# Designing a minibinder against a pyridoxamine 5'-phosphate oxidase family protein

This site asks a helical binder to match several kinds of chemistry at once: glycine-rich stretches with exposed backbone, aromatic and methionine side chains, and a loop carrying acids and hydroxyls. The target is a pyridoxamine 5'-phosphate oxidase family protein from Thermoleophilia, and the binder has 93 residues.

Target sequence: MSEEPKLPWEHVERRLRNSRSYWISTTRADGRPHAMPVWGVWRDGSLWFGTGQTSQKGRNLAAQPYVVAHLESADDVTILEGEVEIVRDPAVADPVLAAYAEKFSMDAREAGFDLASETGGALYRLTPMIVHAWLEGAFEQTQSRWEPPPR

Starting binder: GLKDLPQKKKEYALRIAFLTLPYFIPDFKDAAIRVKNFGKAAGLSLEDRIRIAHEVNQVLDERVRENKEEGGDLTVKEIVVELIEENEKELLS

This is the structural model for those sequences.
């Protein structure tokens, strides 16, 4: 797809791995945008995060799973576009929860997380379909787009 | 403080925290931090805190499911309020 992104994918992955918080934009039932930061981990080509299923984010995601996520910096930009799904299979979830616990020094179950719960916190996986990145001070030399991003 | 209470009272307090904080605090990660800090301050073991969280989630999931199956229109917050009122009633009886 992309003929030649001007930033190495390694730059983008390092930024994603090293961030603690990620901005996630979701769509309300009436089409108005909603944005909130979440804690997350970048792993296996995906952004994983936990949030409440009954929160505004959780309700938005249940109705319409396509989102935009981005890092905090407007100077070293990373933007993900993709779909979100709840992950309930322990074989898939457990390594991610271990990485989460290490990164944040908190077992998600202490906070009420339960893979089986239909009302509480859930583990979500954002699978990027398009990624944009650039350095603001060097836009023409660094503008990059992946569709799809490397695995 | 809180850690000086009998085990049963510590567990009750944590159940209330699990029933309320995740659903009434808009920022989920802030709610998570508060629940963790509450459980640690109570001096409850990690195992006990995880068990209590699971039990609370099971009760809430069941009540939400029952409300839906019966054609009820209670929100999760309203169901949480009902559960809290029921627990207070049991303590006073």
């Amino acid at each position: 797809m992309s003929e030649e992104p001007k930033l190495p994918w390694e730059h983008v992955e390092r930024r994603l791995r090293n961030s603690r918080s990620y901005w996630i934009s979701t769509t309300r039932a009436d089409g108005r945008p909603h944005a909130m930061p979440v804690w997350g981990v970048w792993r296996d080509g995906s952004l994983w995060f936990g949030t409440g299923q009954t929160s505004q984010k959780g309700r938005n995601l249940a109705a319409q799973p396509y989102v935009v996520a981005h890092l905090e910096s407007a100077d070293d930009v990373t933007i993900l576009e993709g779909e979100v799904e709840i992950v309930r299979d322990p074989a898939v979830a457990d390594p991610v929860l271990a990485a989460y616990a290490e990164k944040f020094s908190m077992d998600a179950r202490e906070a009420g997380f339960d893979l089986a719960s239909e009302t509480g916190g859930a583990l979500y996986r954002l699978t990027p379909m398009i990624v944009h990145a650039w350095l603001e001070g060097a836009f023409e030399q660094t503008q990059s787009r992946w569709e799809p991003p490397p695995r | 403080g809180l850690k000086d209470l009998p085990q049963k009272k510590k567990e009750y307090a944590l159940r209330i925290a699990f029933l309320t904080l995740p659903y009434f605090i808009p920022d989920f990660k802030d709610a998570a931090i508060r629940v963790k800090n509450f459980g640690k301050a109570a001096g409850l073991s990690l195992e006990d805190r995880i068990r209590i969280a699971h039990e609370v989630n099971q009760v809430l999931d069941e009540r939400v499911r029952e409300n839906k199956e019966e054609g009820g229109d209670l929100t999760v917050k309203e169901i949480v309020v009902e559960l809290i009122e029921e627990n207070e009633k049991e303590l006073l009886s």

All structures, and all judgments of how an edit affects binding, are computed rather than measured. Each trial edits the parent sequence, meaning the best binder so far, and is compared with it. Target residues are labelled as such, and all others belong to the binder.

## Trial 1: T20I+Y23H+H54K

Predicted affinity following T20I+Y23H+H54K turns out higher. On helix 1, Y23 lies against target G120, whereas the smaller H23 hydrogen-bonds to target T54 and touches target T119. On helix 3, K54 turns a hydrogen bond with target D114 into a salt bridge. Position 20 has no lasting contact either way. Either polar pairing could explain the gain, and all three edits carry forward.

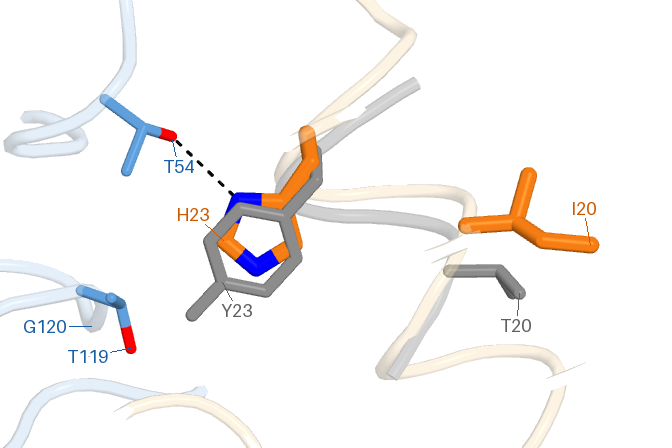
Y23H and T20I with target T54, T119 and G120, showing old side chains in gray, new ones in orange and target residues in blue. In every panel, a dashed line is a polar contact in that particular model; a bond that most other predictions lack is treated as absent in the text.

## Trial 2: F18P+L46A

F18P+L46A seems to hurt predicted binding badly. In the parent sequence, F18 on helix 1 rests against target E110 and A111, and L46 on helix 3 also meets target E110. The variant cannot be placed reliably. Both edits remove nonpolar surface, and proline may also distort helix 1.

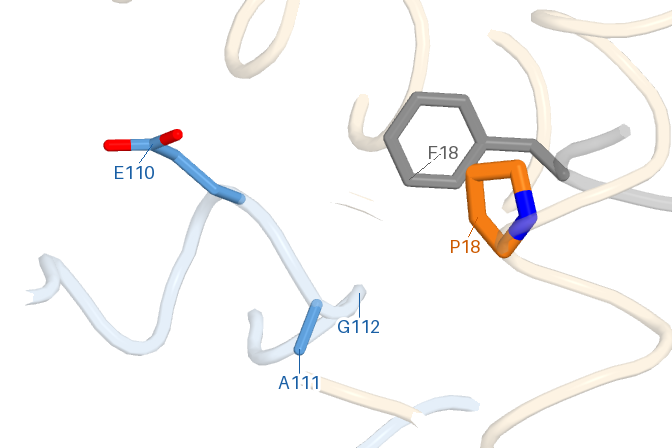
F18P with target E110, A111 and G112.

## Trial 3: I33E+V64L

With I33E+V64L built in, the target is expected to find the binder a looser partner. I33 on helix 2 sits against target W39, but E33 only grazes target W39 and M106, plausibly because a carboxylate suits these nonpolar neighbours poorly. On helix 3, L64 keeps little of valine's contact with target T119. K36 also loses its hydrogen bond to the backbone of target S105.

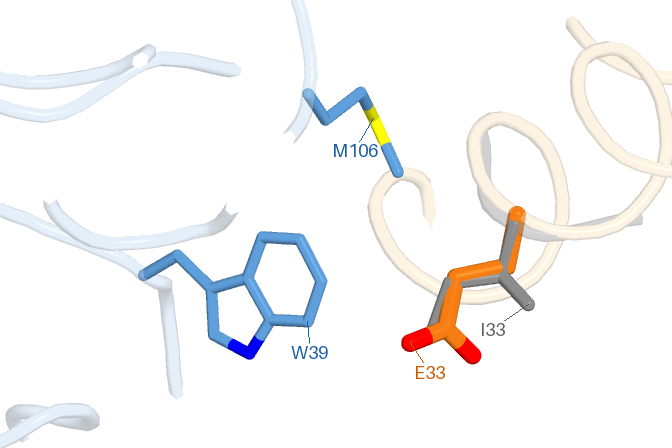
I33E with target W39 and M106.

## Trial 4: F18Y+N57E

F18Y+N57E is predicted to render the binder far less potent than the parent sequence. N57 on helix 3 hydrogen-bonds to the backbone of target G112 and touches target S117. Glutamate lacks the amide's donor and brings charge toward an acidic loop, while Y18 adds a hydroxyl to a packing ring. Without a dependable model of the variant complex, both remain possible causes.

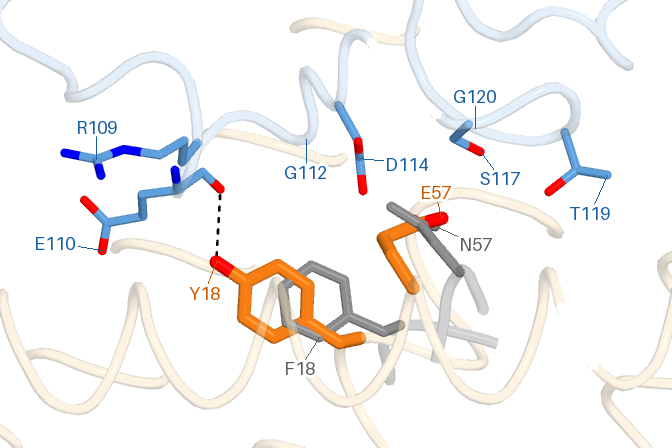
N57E and F18Y with target E110, G112, D114 and S117.

## Trial 5: P22M+V35E

Computed affinity after P22M+V35E comes out higher. M22 on helix 1 brushes target T54, where proline has no stable contact, and E35 on helix 2 gives up valine's faint touch on target E110. These contacts hardly explain the gain, though removing proline may steady the helix. Elsewhere, F28 gains target G50, L46 gains target D107, and K36 trades target S105 and M106 for a salt bridge with target E110. Both edits carry forward.

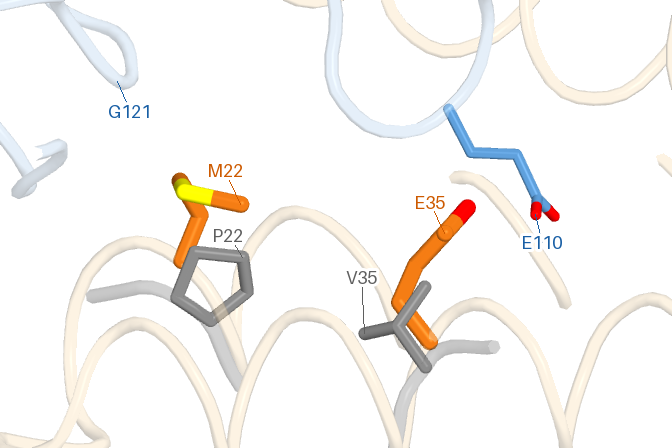
P22M and V35E with target E110 and G121.

## Trial 6: K29P+E88V

K29P+E88V appears very damaging to modelled binding. Position 29 on helix 2 still touches target W39, and position 88 on helix 4 stays off the interface. Nearby contacts rearrange: D27 gains a salt bridge to target K57, while the P26 backbone loses its hydrogen bond to that residue. Proline may be reshaping the turn into helix 2.

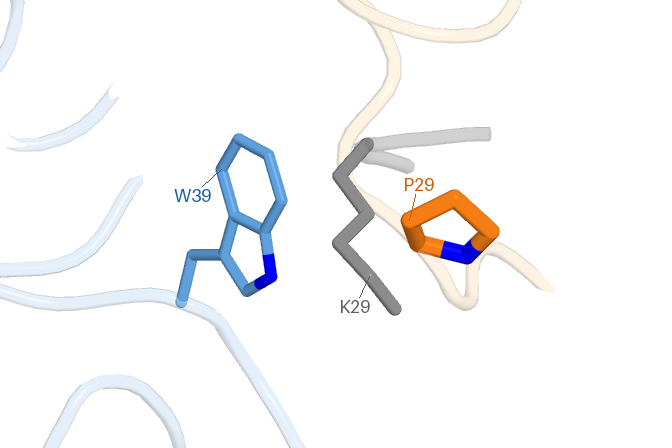
K29P with target W39.

## Trial 7: L46K+D61T

If L46K+D61T is introduced, the target is predicted to find a much looser partner. In the parent sequence, D61 on helix 3 hydrogen-bonds to the backbone of target E118 and T119 and to the latter's hydroxyl, while L46 lies against target D107, R109 and E110. The variant's placement is uncertain. Neutral threonine probably cannot reproduce that network, and K46 may repel target R109.

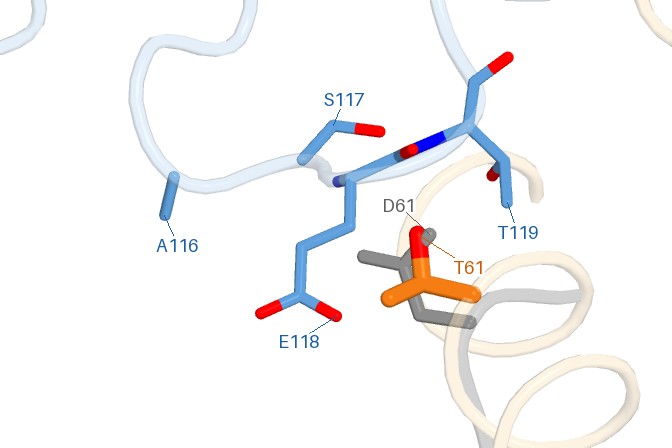
D61T, overlaid on the parent sequence's pose, with target S117, E118 and T119.

## Trial 8: D27V+F28N+I50Y

D27V+F28N+I50Y leaves the binder much less potent in the predictions. F28 on helix 2 covers target G50, T51, G52, F113 and G121, where glycines allow a flat ring close to the backbone. N28 holds none of this, loop residue 27 loses target M36, and the binder shifts. Y50 on helix 3 keeps target R109 and adds a hydrogen bond to target D107. The missing F28 ring is the likeliest cause, though it is not tested alone.

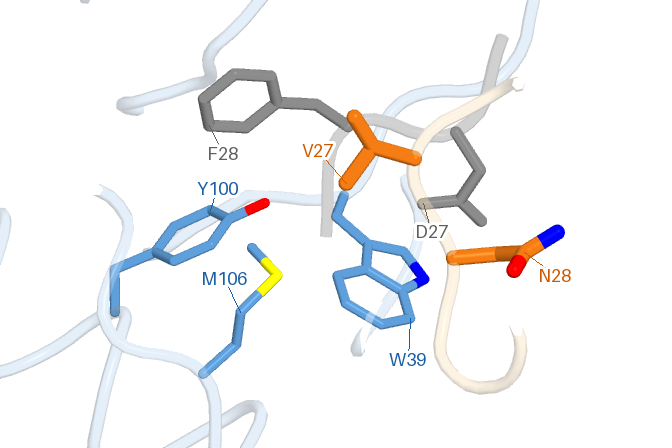
F28N and D27V with target W39, Y100 and M106, the old binder overlaid on the new pose.

## Trial 9: K29H+R65K

Modelled affinity following K29H+R65K turns out higher. K29 touches only target W39, whereas H29 also meets target F104 and M106 and hydrogen-bonds to target Y100. A flat ring with polar nitrogens seems well matched to this aromatic cluster. That apparently outweighs the salt bridges lost between position 65 on helix 3 and target E118, and between K36 and target E110. Both edits carry forward.

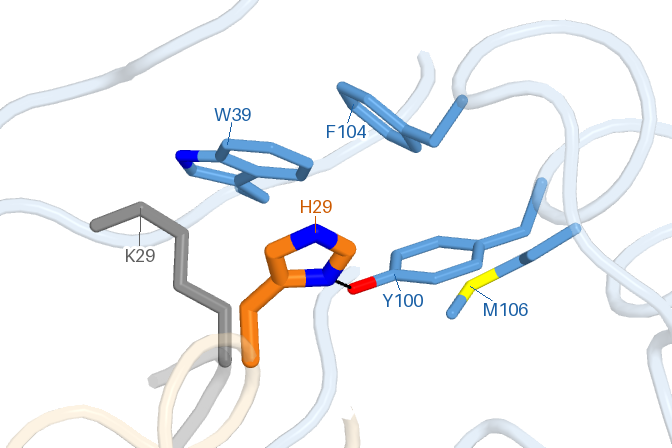
K29H with target W39, Y100, F104 and M106.

## Trial 10: F28D+H29P

F28D+H29P seems to hurt computed binding severely. D28 loses the phenylalanine's whole footprint, P29 keeps only target W39, and the binder moves on the target. A short, charged side chain probably prefers water to the glycine-rich patch, and proline cannot hydrogen-bond to target Y100 as histidine does.

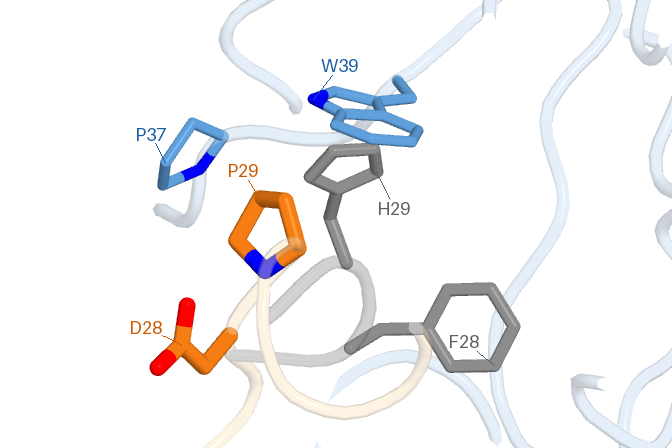
F28D and H29P with target P37 and W39, the old binder overlaid on the new pose.

## Trial 11: M22Q+H29L

Given M22Q+H29L, the target is expected to find the binder a far looser partner. No trustworthy bound arrangement emerges. M22 only skims target T54 and G112, so suspicion falls more on L29, which offers the aromatic cluster neither a ring nor a hydrogen bond.

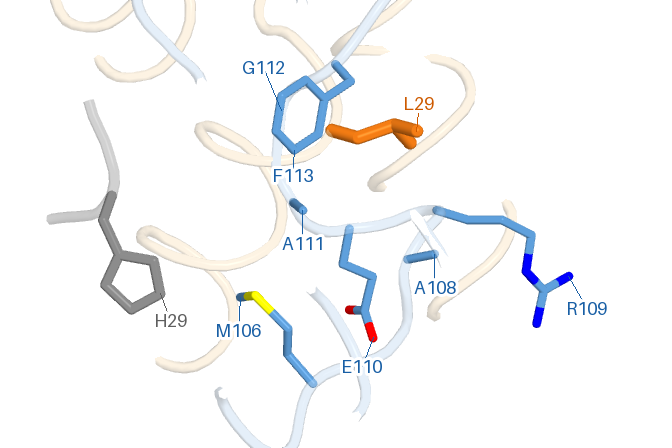
H29L, overlaid on the parent sequence's pose, with target M106, A111 and F113.

## Trial 12: I33L+V64I

I33L+V64I is predicted to make the binder far less potent than the parent sequence. Position 33 loses only a marginal contact with target M106, and I64 meets target T119 as valine does. The contacts do not explain so large a loss from such conservative edits.

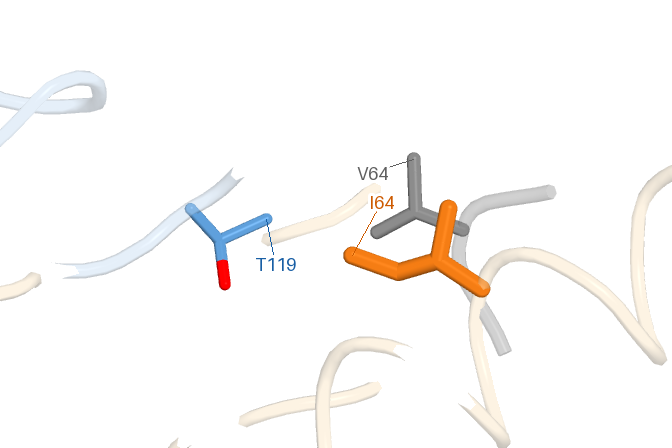
V64I with target T119.

## Trial 13: H29K+V81A

Predicted affinity after H29K+V81A comes out lower. K29 lies along target P37, V38 and W39, giving up histidine's contacts with target Y100, F104 and M106. This supports reading histidine as the useful edit in trial 9, although V81A, off the interface on helix 4, could also affect the fold.

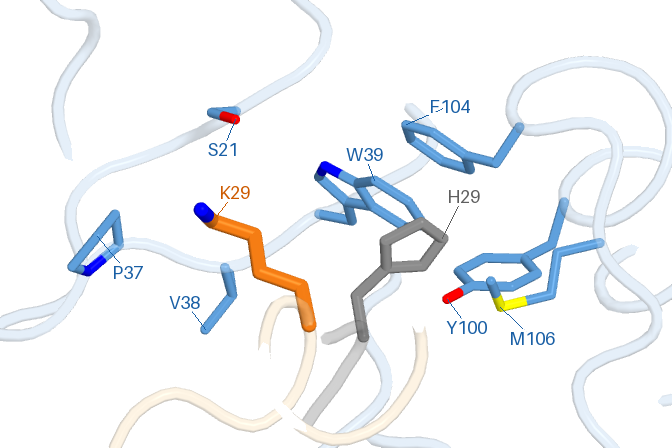
H29K with target P37, V38, W39, Y100, F104 and M106.

## Trial 14: D61S+V64N

D61S+V64N appears to weaken modelled binding greatly, and the variant has no reliable placement. Both original residues engage target T119, D61 through hydrogen bonds and V64 through packing. Serine is probably too short to span the aspartate's network, while asparagine makes a nonpolar contact polar.

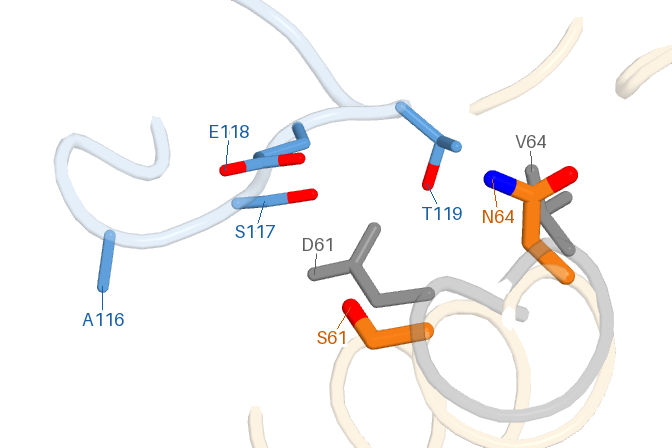
D61S and V64N, overlaid on the parent sequence's pose, with target S117, E118 and T119.

## Trial 15: F28I+K54V+V76T

With F28I+K54V+V76T, the target is predicted to have a much looser partner. I28 retains target T51 and G121 but loses target G50, G112 and F113, suggesting that a branched hydrocarbon cannot replace the flat ring. V54 grazes target D114 as lysine does, but without the complementary charge. On helix 4, T76 keeps target T54 and adds target T119.

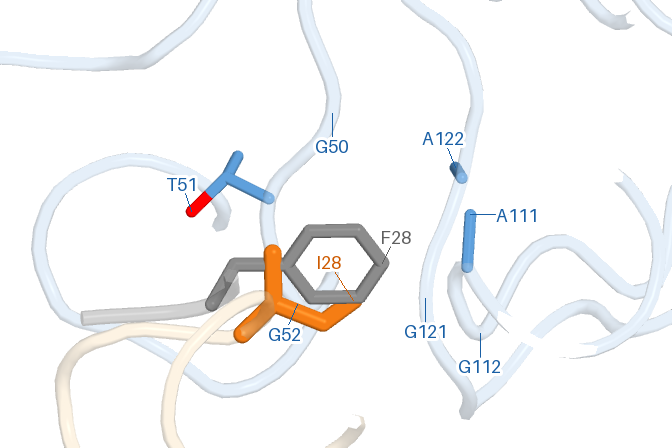
F28I with target G50, T51, G112 and G121.

## Trial 16: A32M+D61Y

A32M+D61Y is expected to render the binder much less potent. A32 on helix 2 fits against target A111, and D61 holds the target loop from S117 to T119. Both replacements are bulkier and may crowd the interface, though the variant complex is too uncertain to confirm it.

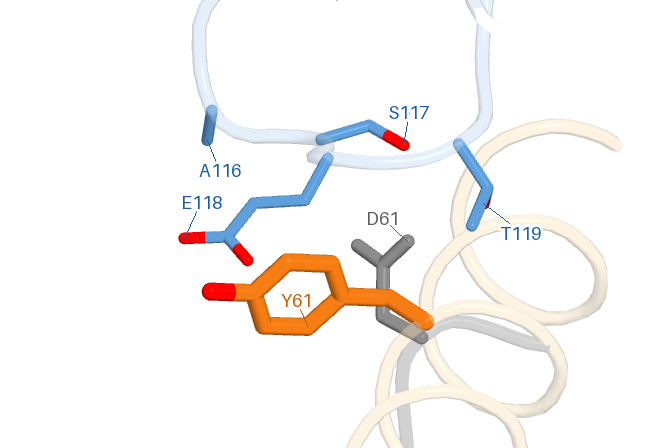
D61Y, overlaid on the parent sequence's pose, with target S117, E118 and T119.

## Trial 17: R49K+L60H

Computed affinity following R49K+L60H turns out far lower, with no convincing docked structure. On helix 3 of the parent sequence, R49 forms a salt bridge with target E110 and L60 rests on target T119. Lysine keeps the charge but may lack arginine's reach and geometry, and histidine may fit leucine's place poorly.

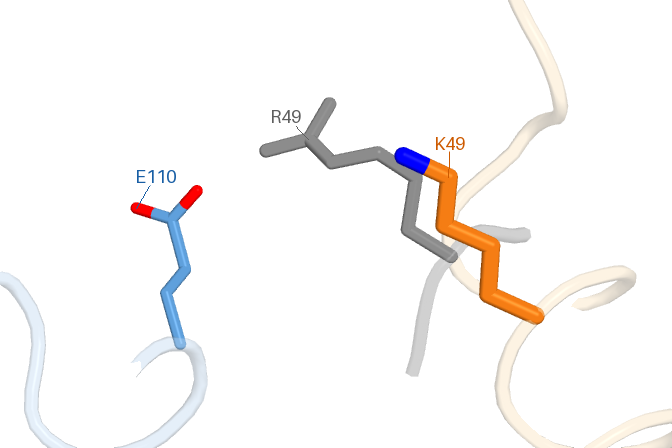
R49K, overlaid on the parent sequence's pose, with target E110.

## What this target wants from a binder

The best design comes from trial 9 and carries T20I+P22M+Y23H+K29H+V35E+H54K+R65K. It is predicted to bind far better than the starting binder, and its interface is modelled with confidence.

Final binder: GLKDLPQKKKEYALRIAFLILMHFIPDFHDAAIREKNFGKAAGLSLEDRIRIAKEVNQVLDERVKENKEEGGDLTVKEIVVELIEENEKELLS

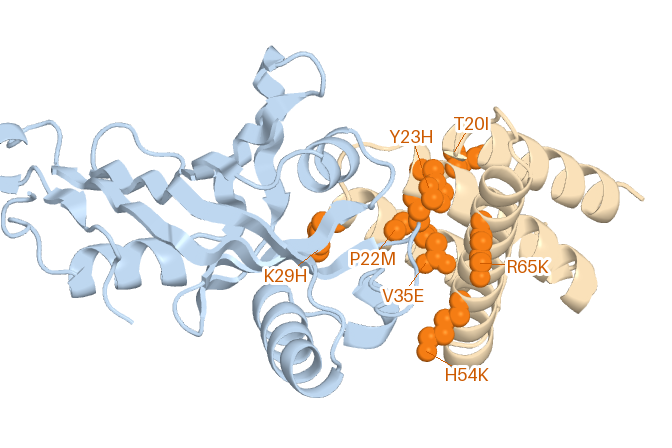
The whole final complex, with the target in pale blue, the binder in pale orange and side chains that differ from the start as orange spheres.

The predictions favor two neighbouring rings on helix 2: phenylalanine at 28 for the target's glycine-rich patch, and histidine at 29 for target W39, Y100, F104 and M106. On helix 3, they favor aspartate at 61 to hydrogen-bond with target S117 to T119, asparagine at 57 for target D114, and arginine at 49 for target E110. Nonpolar L60 and V64 flank target T119, a small A32 fits target A111, and H23 hydrogen-bonds to target T54.

The predictions disfavor proline at 18 or 29, non-aromatic residues at 28, and serine, threonine or tyrosine at 61. Even conservative swaps at 33, 49 and 64 appear only in designs predicted to bind less well. Every trial combines edits, so these preferences for individual positions remain inferences.